# Designing a minibinder for a Nannocystis hydrolase

The target, a predicted alpha/beta superfamily hydrolase from Nannocystis: MPGCYPPRASVHDRIHIFGVFQIPWLKGARPVRVYVPPDTGAPPPVLYMFDGQNIFEDEPSHSGGWYLHHAARDLCARGGTAPLIVGIDHGGIHRMRELSPFRMRQRGQAPHLVRWIVDELQPQIRRAFDVRHDLAGTAVGGSSLGGLAALYAHWHRPDVFGAALCMSPSFWVAREKMLKFVSERKNPPVSRLYLDAGGNEPRVRPSTERMVKLLRGRGYGPDKLRWVFDPGAVHHESAWRRRAPGALEFLFA

The starting binder, 63 residues long: MKLEYTVEPDGTIKIKVIDPKDVEEKLRELLKKHGVKEENQNIIIELVKHYGKSNITIPPKKY

This is the structural model for those sequences.
């Protein structure tokens, strides 16, 4: 497997600091970091991840990291397709608004964040890195509110995102308005979904199970929808870290 | 030599931090020269302190 057995380069050598951005209508500048997978001779798919501060190492995460770049590296080492991973930090105290398309206490701002990703960030990523540009090669993901935002992005821009990674998604918010949003729209023409929940997540689990049931009733078979129930898991980065290898394998293998 | 950099024709700045020890002053000077605001300089500096040897790409504002 030429190119899938990376040189012994440091993990830090493969994470690029990709600017600091002021996103229109949102508050707080936030960095973007990019994990560049080992070179296989073909452009990798792209995975845009919310909560970029949490998806790599324990620092700068307050709760520990997903080590998603290790999951990607290991997938490549097994002959799978590792994505280039674009981590987008949240806006601090504004996170809840930024990652919801729906009113909670205030209007949700996820439409602004998704628009900026599509119109501003994505062209810059595509210029700076040799990556796939096609629908099937473009994914969006996150956990909790980031998982809600990911499914929203997939359904709102089915012309851009062909896959979503939704760990412990907050589908319970706004009286499960995300279920109604999905039910009122056509399925994305290219769609691969990873959804999960832990047993110790009393709001997340039942709302995610209802979403899975809705999607299965809309024609999502096991090749397009992976539902993972983790009986002992809590709402925490350590659980998402443990499930990350399987999620990437499903979405990109 | 603490860092290397190139400026792309479209204004993108690519920086490689080779020796992170005491690189902060030189990195701030470069970022300032290319129009990066101080608050954004601070965020980048903190990330470099975390990663050490690192790659930084500053895309142009209007792209």
């Amino acid at each position: 497997m030429p190119g899938c057995y990376p040189p012994r380069a440091s993990v830090h050598d493969r994470i690029h600091i990709f600017g600091v951005f002021q996103i229109p209508w949102l508050k707080g500048a936030r960095p973007v970091r990019v994990y560049v997978p080992p070179d296989t001779g073909a452009p990798p798919p792209v995975l845009y991840m919310f909560d970029g501060q949490n998806i790599f190492e324990d620092e700068p995460s307050h709760s520990g990291g997903w080590y998603l770049h290790h999951a990607a590296r290991d997938l490549c080492a097994r002959g799978g397709t590792a994505p280039l991973i674009v981590g987008i930090d949240h806006g601090g105290i504004h996170r809840m608004r930024e990652l919801s398309p729906f009113r909670m206490r205030q209007r949700g701002q996820a439409p602004h964040l998704v628009r900026w990703i599509v119109d501003e960030l994505q062209p810059q990523i595509r210029r700076a890195f040799d990556v796939r540009h096609d629908l099937a090669g473009t994914a969006v993901g996150g956990s909790s509110l980031g998982g809600l935002a990911a499914l929203y992005a997939h359904w709102h821009r089915p012309d851009v995102f062909g896959a979503a990674l939704c760990m412990s998604p907050s589908f319970w918010v706004a009286r499960e308005k995300m279920l109604k949003f999905v039910s009122e729209r056509k399925n994305p023409p290219v769609s691969r979904l990873y959804l999960d929940a832990g047993g110790n997540e009393p709001r997340v689990r039942p709302s995610t199970e209802r979403m899975v049931k809705l999607l299965r009733g809309r024609g999502y078979g096991p090749d397009k929808l992976r539902w993972v129930f983790d009986p002992g898991a809590v709402h925490h980065e350590s659980a998402w870290r443990r499930r990350a290898p399987g999620a990437l394998e499903f979405l990109f293998a | 030599m603490k860092l290397e950099y190139t400026v792309e024709p479209d204004g993108t700045i690519k920086i490689k931090v080779i020796d992170p020890k005491d690189v902060e002053e030189k990195l701030r000077e470069l970022l300032k020269k290319h129009g990066v605001k101080e608050e954004n300089q601070n965020i980048i500096i903190e990330l470099v302190k975390h990663y050490g040897k690192s790659n930084i790409t500053i895309p142009p504002k209007k792209y």

At the start, the binder's third strand pairs with a target strand through backbone hydrogen bonds to target I17 and G19. The binder's second helix lies alongside, over target I17, V20 and P31. All structures and binding outcomes here are computed predictions, not measurements.

Each candidate mutates the best design so far and is compared with it. Residues belong to the binder unless marked as the target's.

## The pairing strand and the second helix

Problem 1. Take N to A at position 40, N to H at 55 and T to I at 57. N40 touches target V20, N55 meets target D13, H16 and I17, and T57 pairs with the target strand while touching its F18. Could these mutations boost predicted affinity?

Solution. Yes, predicted binding rises greatly, and all three are kept. A40 still touches target V20, while H55 retains target H16 and I17 but loses the hydrogen bond to target D13. I57 preserves the pairing and nestles against target H16, F18 and F129. A larger hydrophobic side chain plausibly suits these rings, though no mutation is tested alone.

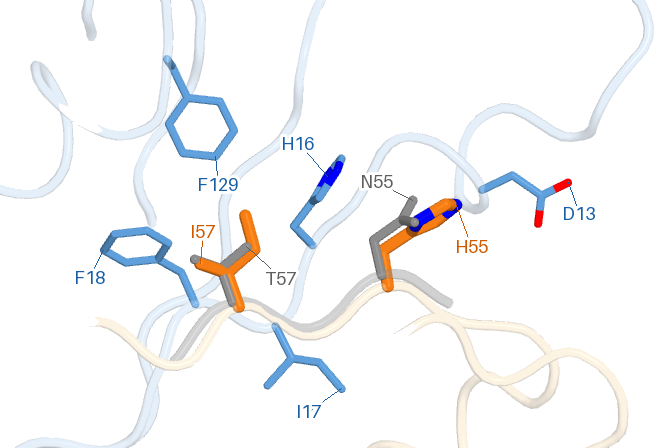
T to I at 57 and N to H at 55, with old side chains gray, new ones orange, and target H16, F18 and F129 blue. Here and below, any dashes link polar atoms that lie close in one sampled model; the discussion ignores those that don't recur across predictions.

Problem 2. Take L to E at position 47, I to M at 57 and P to S at 59. L47 touches target I17 and P31, I57 the three target rings, and P59 target F18, F21 and Q124. Does this favour or disfavour predicted binding?

Solution. It strongly disfavours predicted binding and is dropped. The binder cannot be placed reliably. Putting charged and polar groups against largely nonpolar surfaces may be responsible.

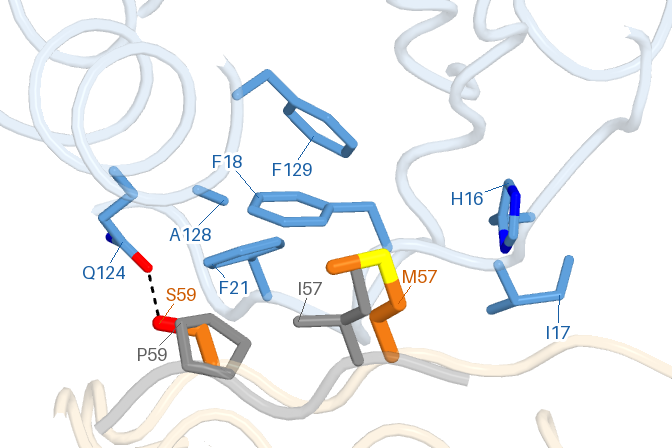
I to M at 57 and P to S at 59, near target F18, F21 and F129.

Problem 3. Take V to I at position 36, A to D at 40 and P to R at 59. V36 has no lasting contact, A40 touches target V20, and P59 meets target F18, F21 and Q124. Any predicted binding penalty?

Solution. Yes, a large one is predicted, and the candidate is set aside. No dependable arrangement emerges, perhaps because two new charges face hydrophobic patches.

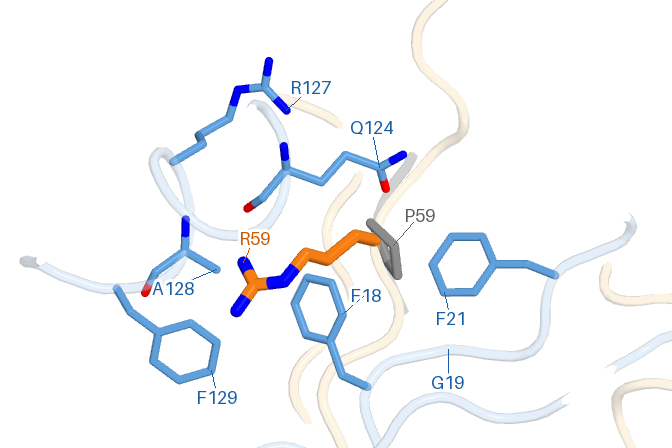
P to R at 59, overlaid on the earlier pose near target F18, F21 and Q124.

Problem 4. Take E to W at position 39, I to V at 56 and I to K at 57. E39 touches target A29, I56 target I17, and I57 target H16, F18 and F129. Could these boost predicted affinity?

Solution. No, predicted binding falls sharply, so none is kept. The binder's placement is uncertain. Burying lysine among the target's rings is one plausible cost.

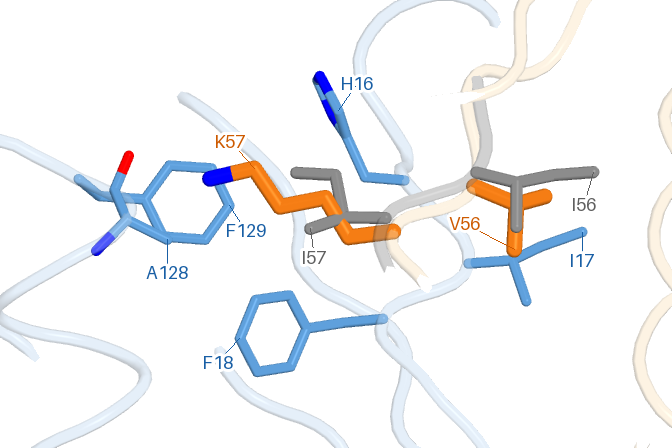
I to K at 57 and I to V at 56, overlaid on the earlier pose near target I17, F18 and F129.

Problem 5. Take A to Y at position 40, L to W at 47 and I to V at 57. A40 touches target V20, L47 target I17 and P31, and I57 the target rings. Is predicted binding favoured or disfavoured?

Solution. Predicted binding is heavily disfavoured, and the candidate is discarded. There is no trustworthy complex to inspect, but two bulky aromatics may crowd the helix face while valine fills less space.

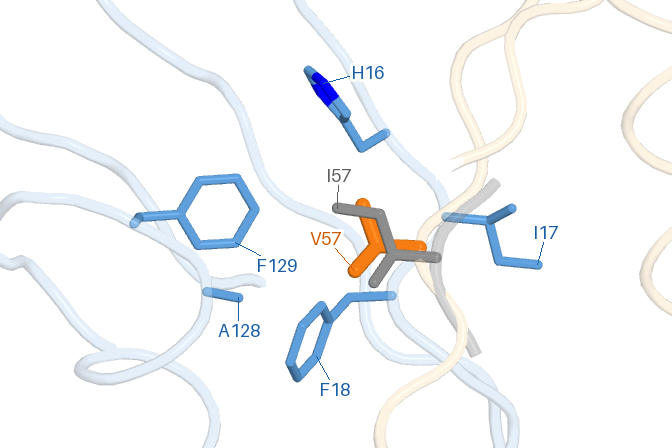
I to V at 57, near target H16, F18 and F129.

## The second helix and its flanking loops

Problem 6. Take K to S at position 37 and K to I at 53. Neither loop lysine contacts the target steadily. Any predicted binding penalty?

Solution. None; the prediction is a bonus, and both mutations carry forward. S37 has no steady partner, whereas I53 lies against target I15, H16, I17 and R33. This added nonpolar packing is the likelier explanation, although the two mutations are not separated.

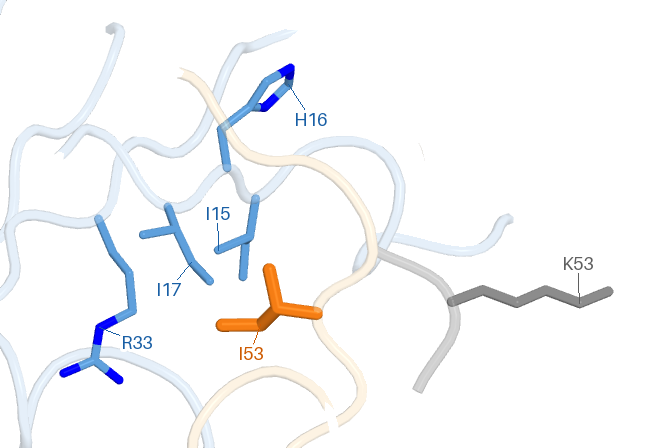
K to I at 53 near target I15, H16, I17 and R33, with the old binder overlaid on the new pose.

Problem 7. Take I to T at position 43, I to K at 53 and H to G at 55. I43 touches target V20, A29 and P31, I53 the patch just described, and H55 target D13, H16 and I17. Could these strengthen predicted binding?

Solution. No, predicted binding is much weaker, and they are dropped. T43 loses target A29, K53 makes only a backbone hydrogen bond to target R14, and G55 retains only its backbone pairing. Lost side-chain packing probably explains the fall.

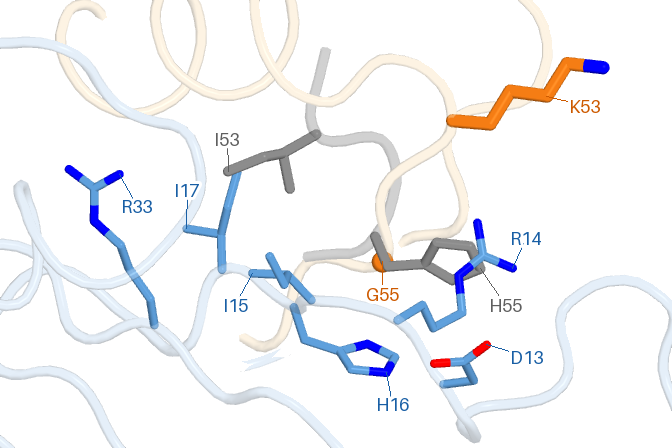
H to G at 55 and I to K at 53, near target R14, H16 and I17.

Problem 8. Take L to F at position 47, Y to T at 51 and P to V at 59. L47 touches target I17 and P31, Y51 target E59 and P60, and P59 target F18, F21 and Q124. Does this favour or disfavour predicted binding?

Solution. It disfavours predicted binding and is not adopted. F47 adds target R33, but T51 only grazes target E59, V59 loses target F21, and I57 loses its backbone bond to target G19. Thinner packing and frayed pairing may both contribute.

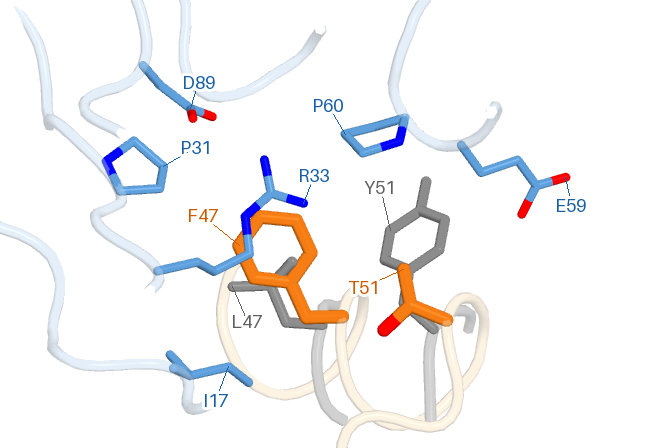
L to F at 47 and Y to T at 51, near target P31, R33, E59 and P60.

Problem 9. Take Y to W at position 51, I to F at 56 and Y to Q at 63. Y51 touches target E59 and P60, I56 touches target I17, and Y63 has no steady partner. Any predicted binding penalty?

Solution. Yes, a penalty is predicted, so none is kept. W51 and F56 keep the same partners, and Q63 stays free. Despite new polar contacts elsewhere, I44 loses target I17 and I53 loses target I15 and R33, suggesting that the larger rings disturb their neighbours.

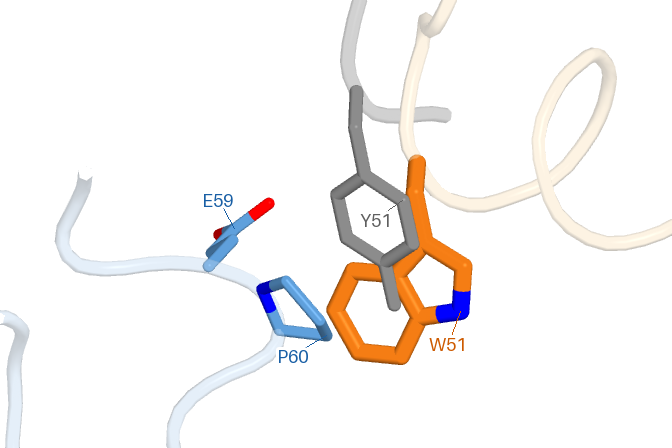
Y to W at 51, beside target E59 and P60.

## The periphery and the central contacts

Problem 10. Take K to E at position 21, in a loop, and K to E at 26, in the first helix. Neither lysine has a lasting target contact. Could these boost predicted affinity?

Solution. No, predicted binding stays about level, and the best design so far stands. D10 regains a salt bridge with target R127, but neither glutamate engages the target, which probably explains the small effect.

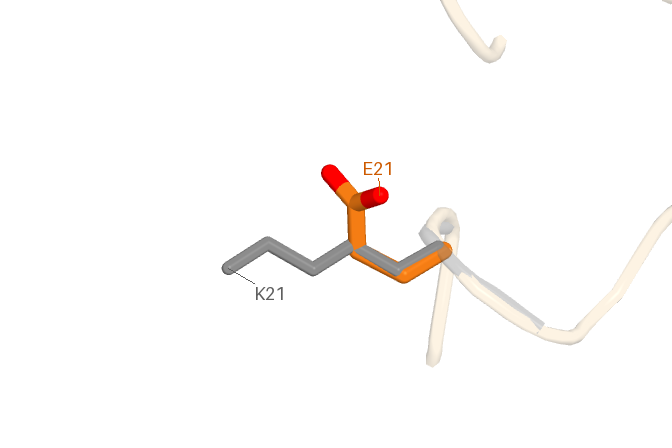
K to E at 21, with no target residue close enough to draw.

Problem 11. Take D to P at position 10, I to V at 56 and I to K at 57. Loop residue D10 grazes target R127, I56 touches target I17, and I57 the target rings. Is predicted binding favoured or disfavoured?

Solution. Predicted binding is strongly disfavoured, and the candidate is dropped. Its placement is unreliable. Candidate 4 shares both strand mutations, which implicates that pair without separating them.

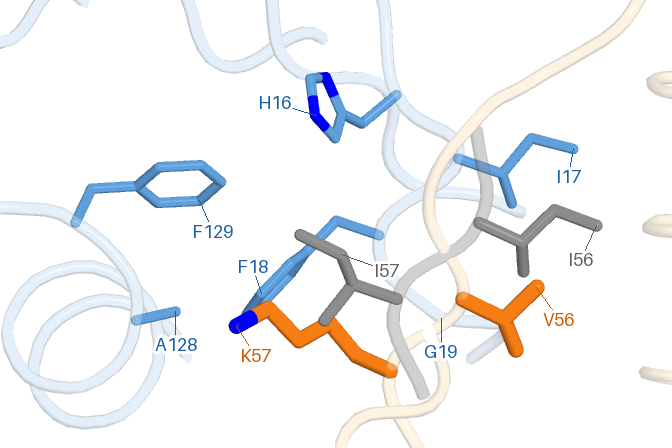
I to K at 57 and I to V at 56, overlaid on the earlier pose near target H16, I17 and F18.

Problem 12. Take D to W at position 10, K to E at 26 and S to N at 54. D10 brushes target R127, loop residue S54 brushes target D13, and K26 has no steady partner. Any predicted binding penalty?

Solution. None; a bonus is predicted, and all three carry forward. W10 rests against target R127, E26 and N54 make no lasting contact, and G52 gains a backbone hydrogen bond to target H12. Tryptophan stacking on arginine could help, as could a resettled loop around N54.

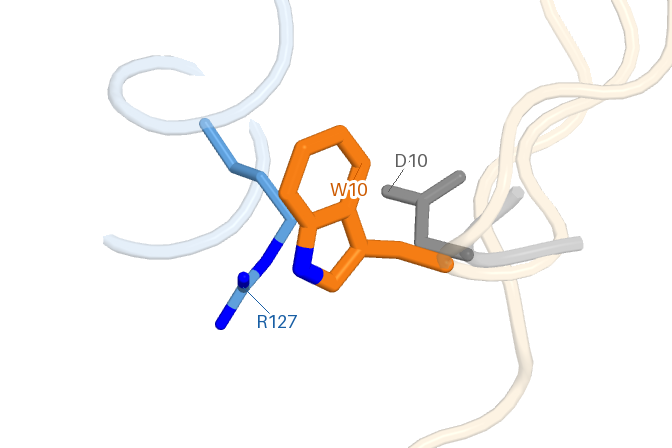
D to W at 10, beside target R127.

Problem 13. Take I to K at position 56 and I to L at 58, both in the pairing strand. I56 touches target I17, and I58 skims target G19. Could these strengthen predicted binding?

Solution. No, predicted binding drops steeply, and neither is kept. No reliable complex emerges. A charge against hydrophobic target I17 is a likely cause, though L58 may contribute.

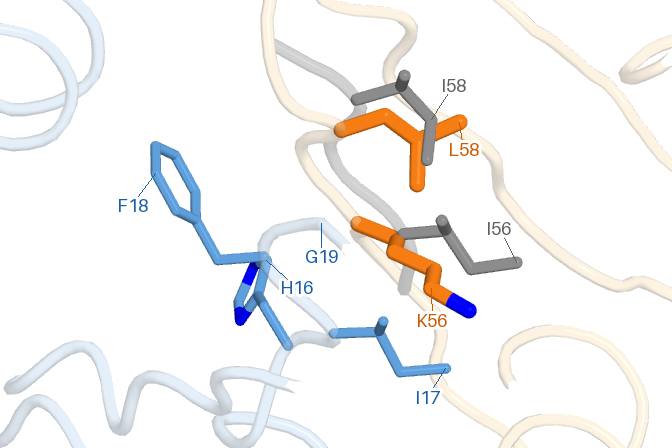
I to K at 56 and I to L at 58, overlaid on the earlier pose near target I17 and G19.

Problem 14. Take W to D at position 10 and L to V at 47. W10 touches target R127, and L47 target I17, P31 and R33. Does this favour or disfavour predicted binding?

Solution. It does neither appreciably in the prediction, so the best design so far stands. D10 forms a salt bridge with target R127, and V47 touches only target I17. The bridge may offset lost packing, and tryptophan appears dispensable.

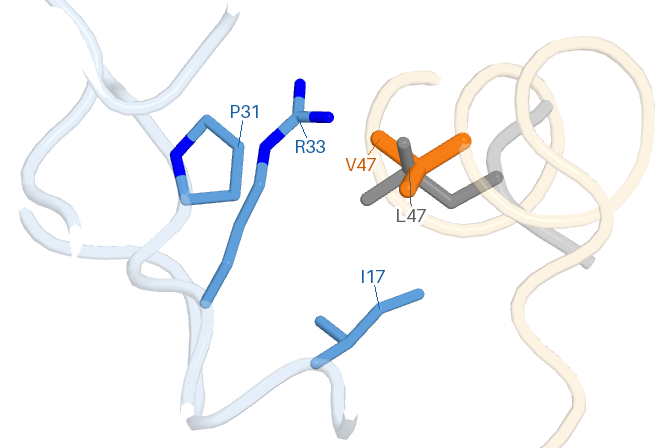
L to V at 47, near target I17, P31 and R33.

Problem 15. Take K to E at position 21, H to N at 55 and I to T at 57. K21 has no steady partner. Besides their backbone pairing, H55 touches target H16, and I57 target H16, F18 and F129. Any predicted binding penalty?

Solution. Yes, a large one is predicted, and all three are dropped. N55 and T57 add hydrogen bonds to target D13 and H16, respectively. T57 still touches target F18 and F129 but loses its pairing with target G19. Since E21 looks harmless in candidate 10, the two strand mutations are probably responsible.

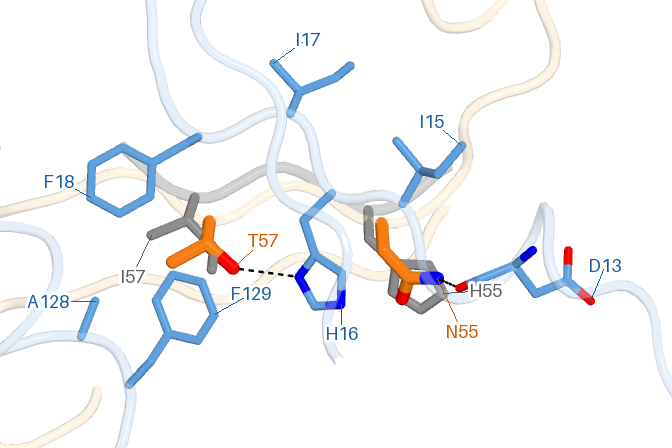
I to T at 57 and H to N at 55, near target D13, H16, F18 and F129.

## The whole interface

Candidate 12, which also carries the mutations of candidates 1 and 6, is best overall and is predicted to bind far better than the start.

Its sequence: MKLEYTVEPWGTIKIKVIDPKDVEEELRELLKKHGVSEEAQNIIIELVKHYGINHIIIPPKKY

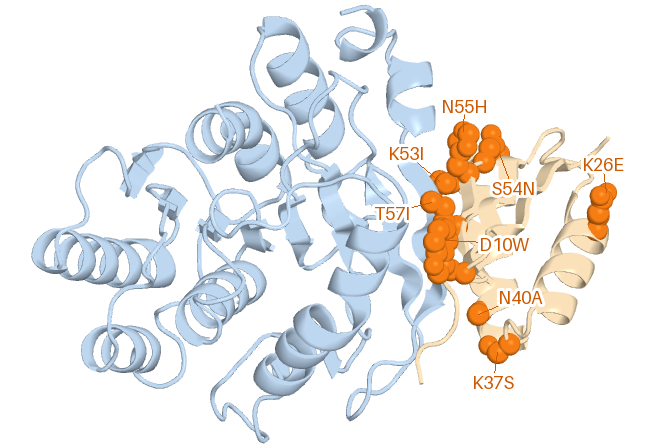
The final complex, with the target pale blue, the binder pale orange, and side chains that differ from the start as orange spheres.

The predictions favour a binder strand paired with target I17 and G19 and backed by close packing. That means histidine at 55 against target H16, and isoleucines at 53 and 56 over target I17 and at 57 against target F18 and F129. Proline at 59 covers target F18 and F21.

On the helix, they favour a small residue at 40, aliphatic side chains at 43, 44 and 47, and tyrosine at 51 against target E59 and P60. Position 10 can meet target R127 with either tryptophan or aspartate, while charge at 21 and 26 seems to matter little.

Because the mutations come in groups, these preferences are inferences. The predictions argue against charges at 40, 47, 53, 56, 57 and 59, bulkier rings in the packed centre, and trading hydrophobic packing along the strand for side-chain hydrogen bonds.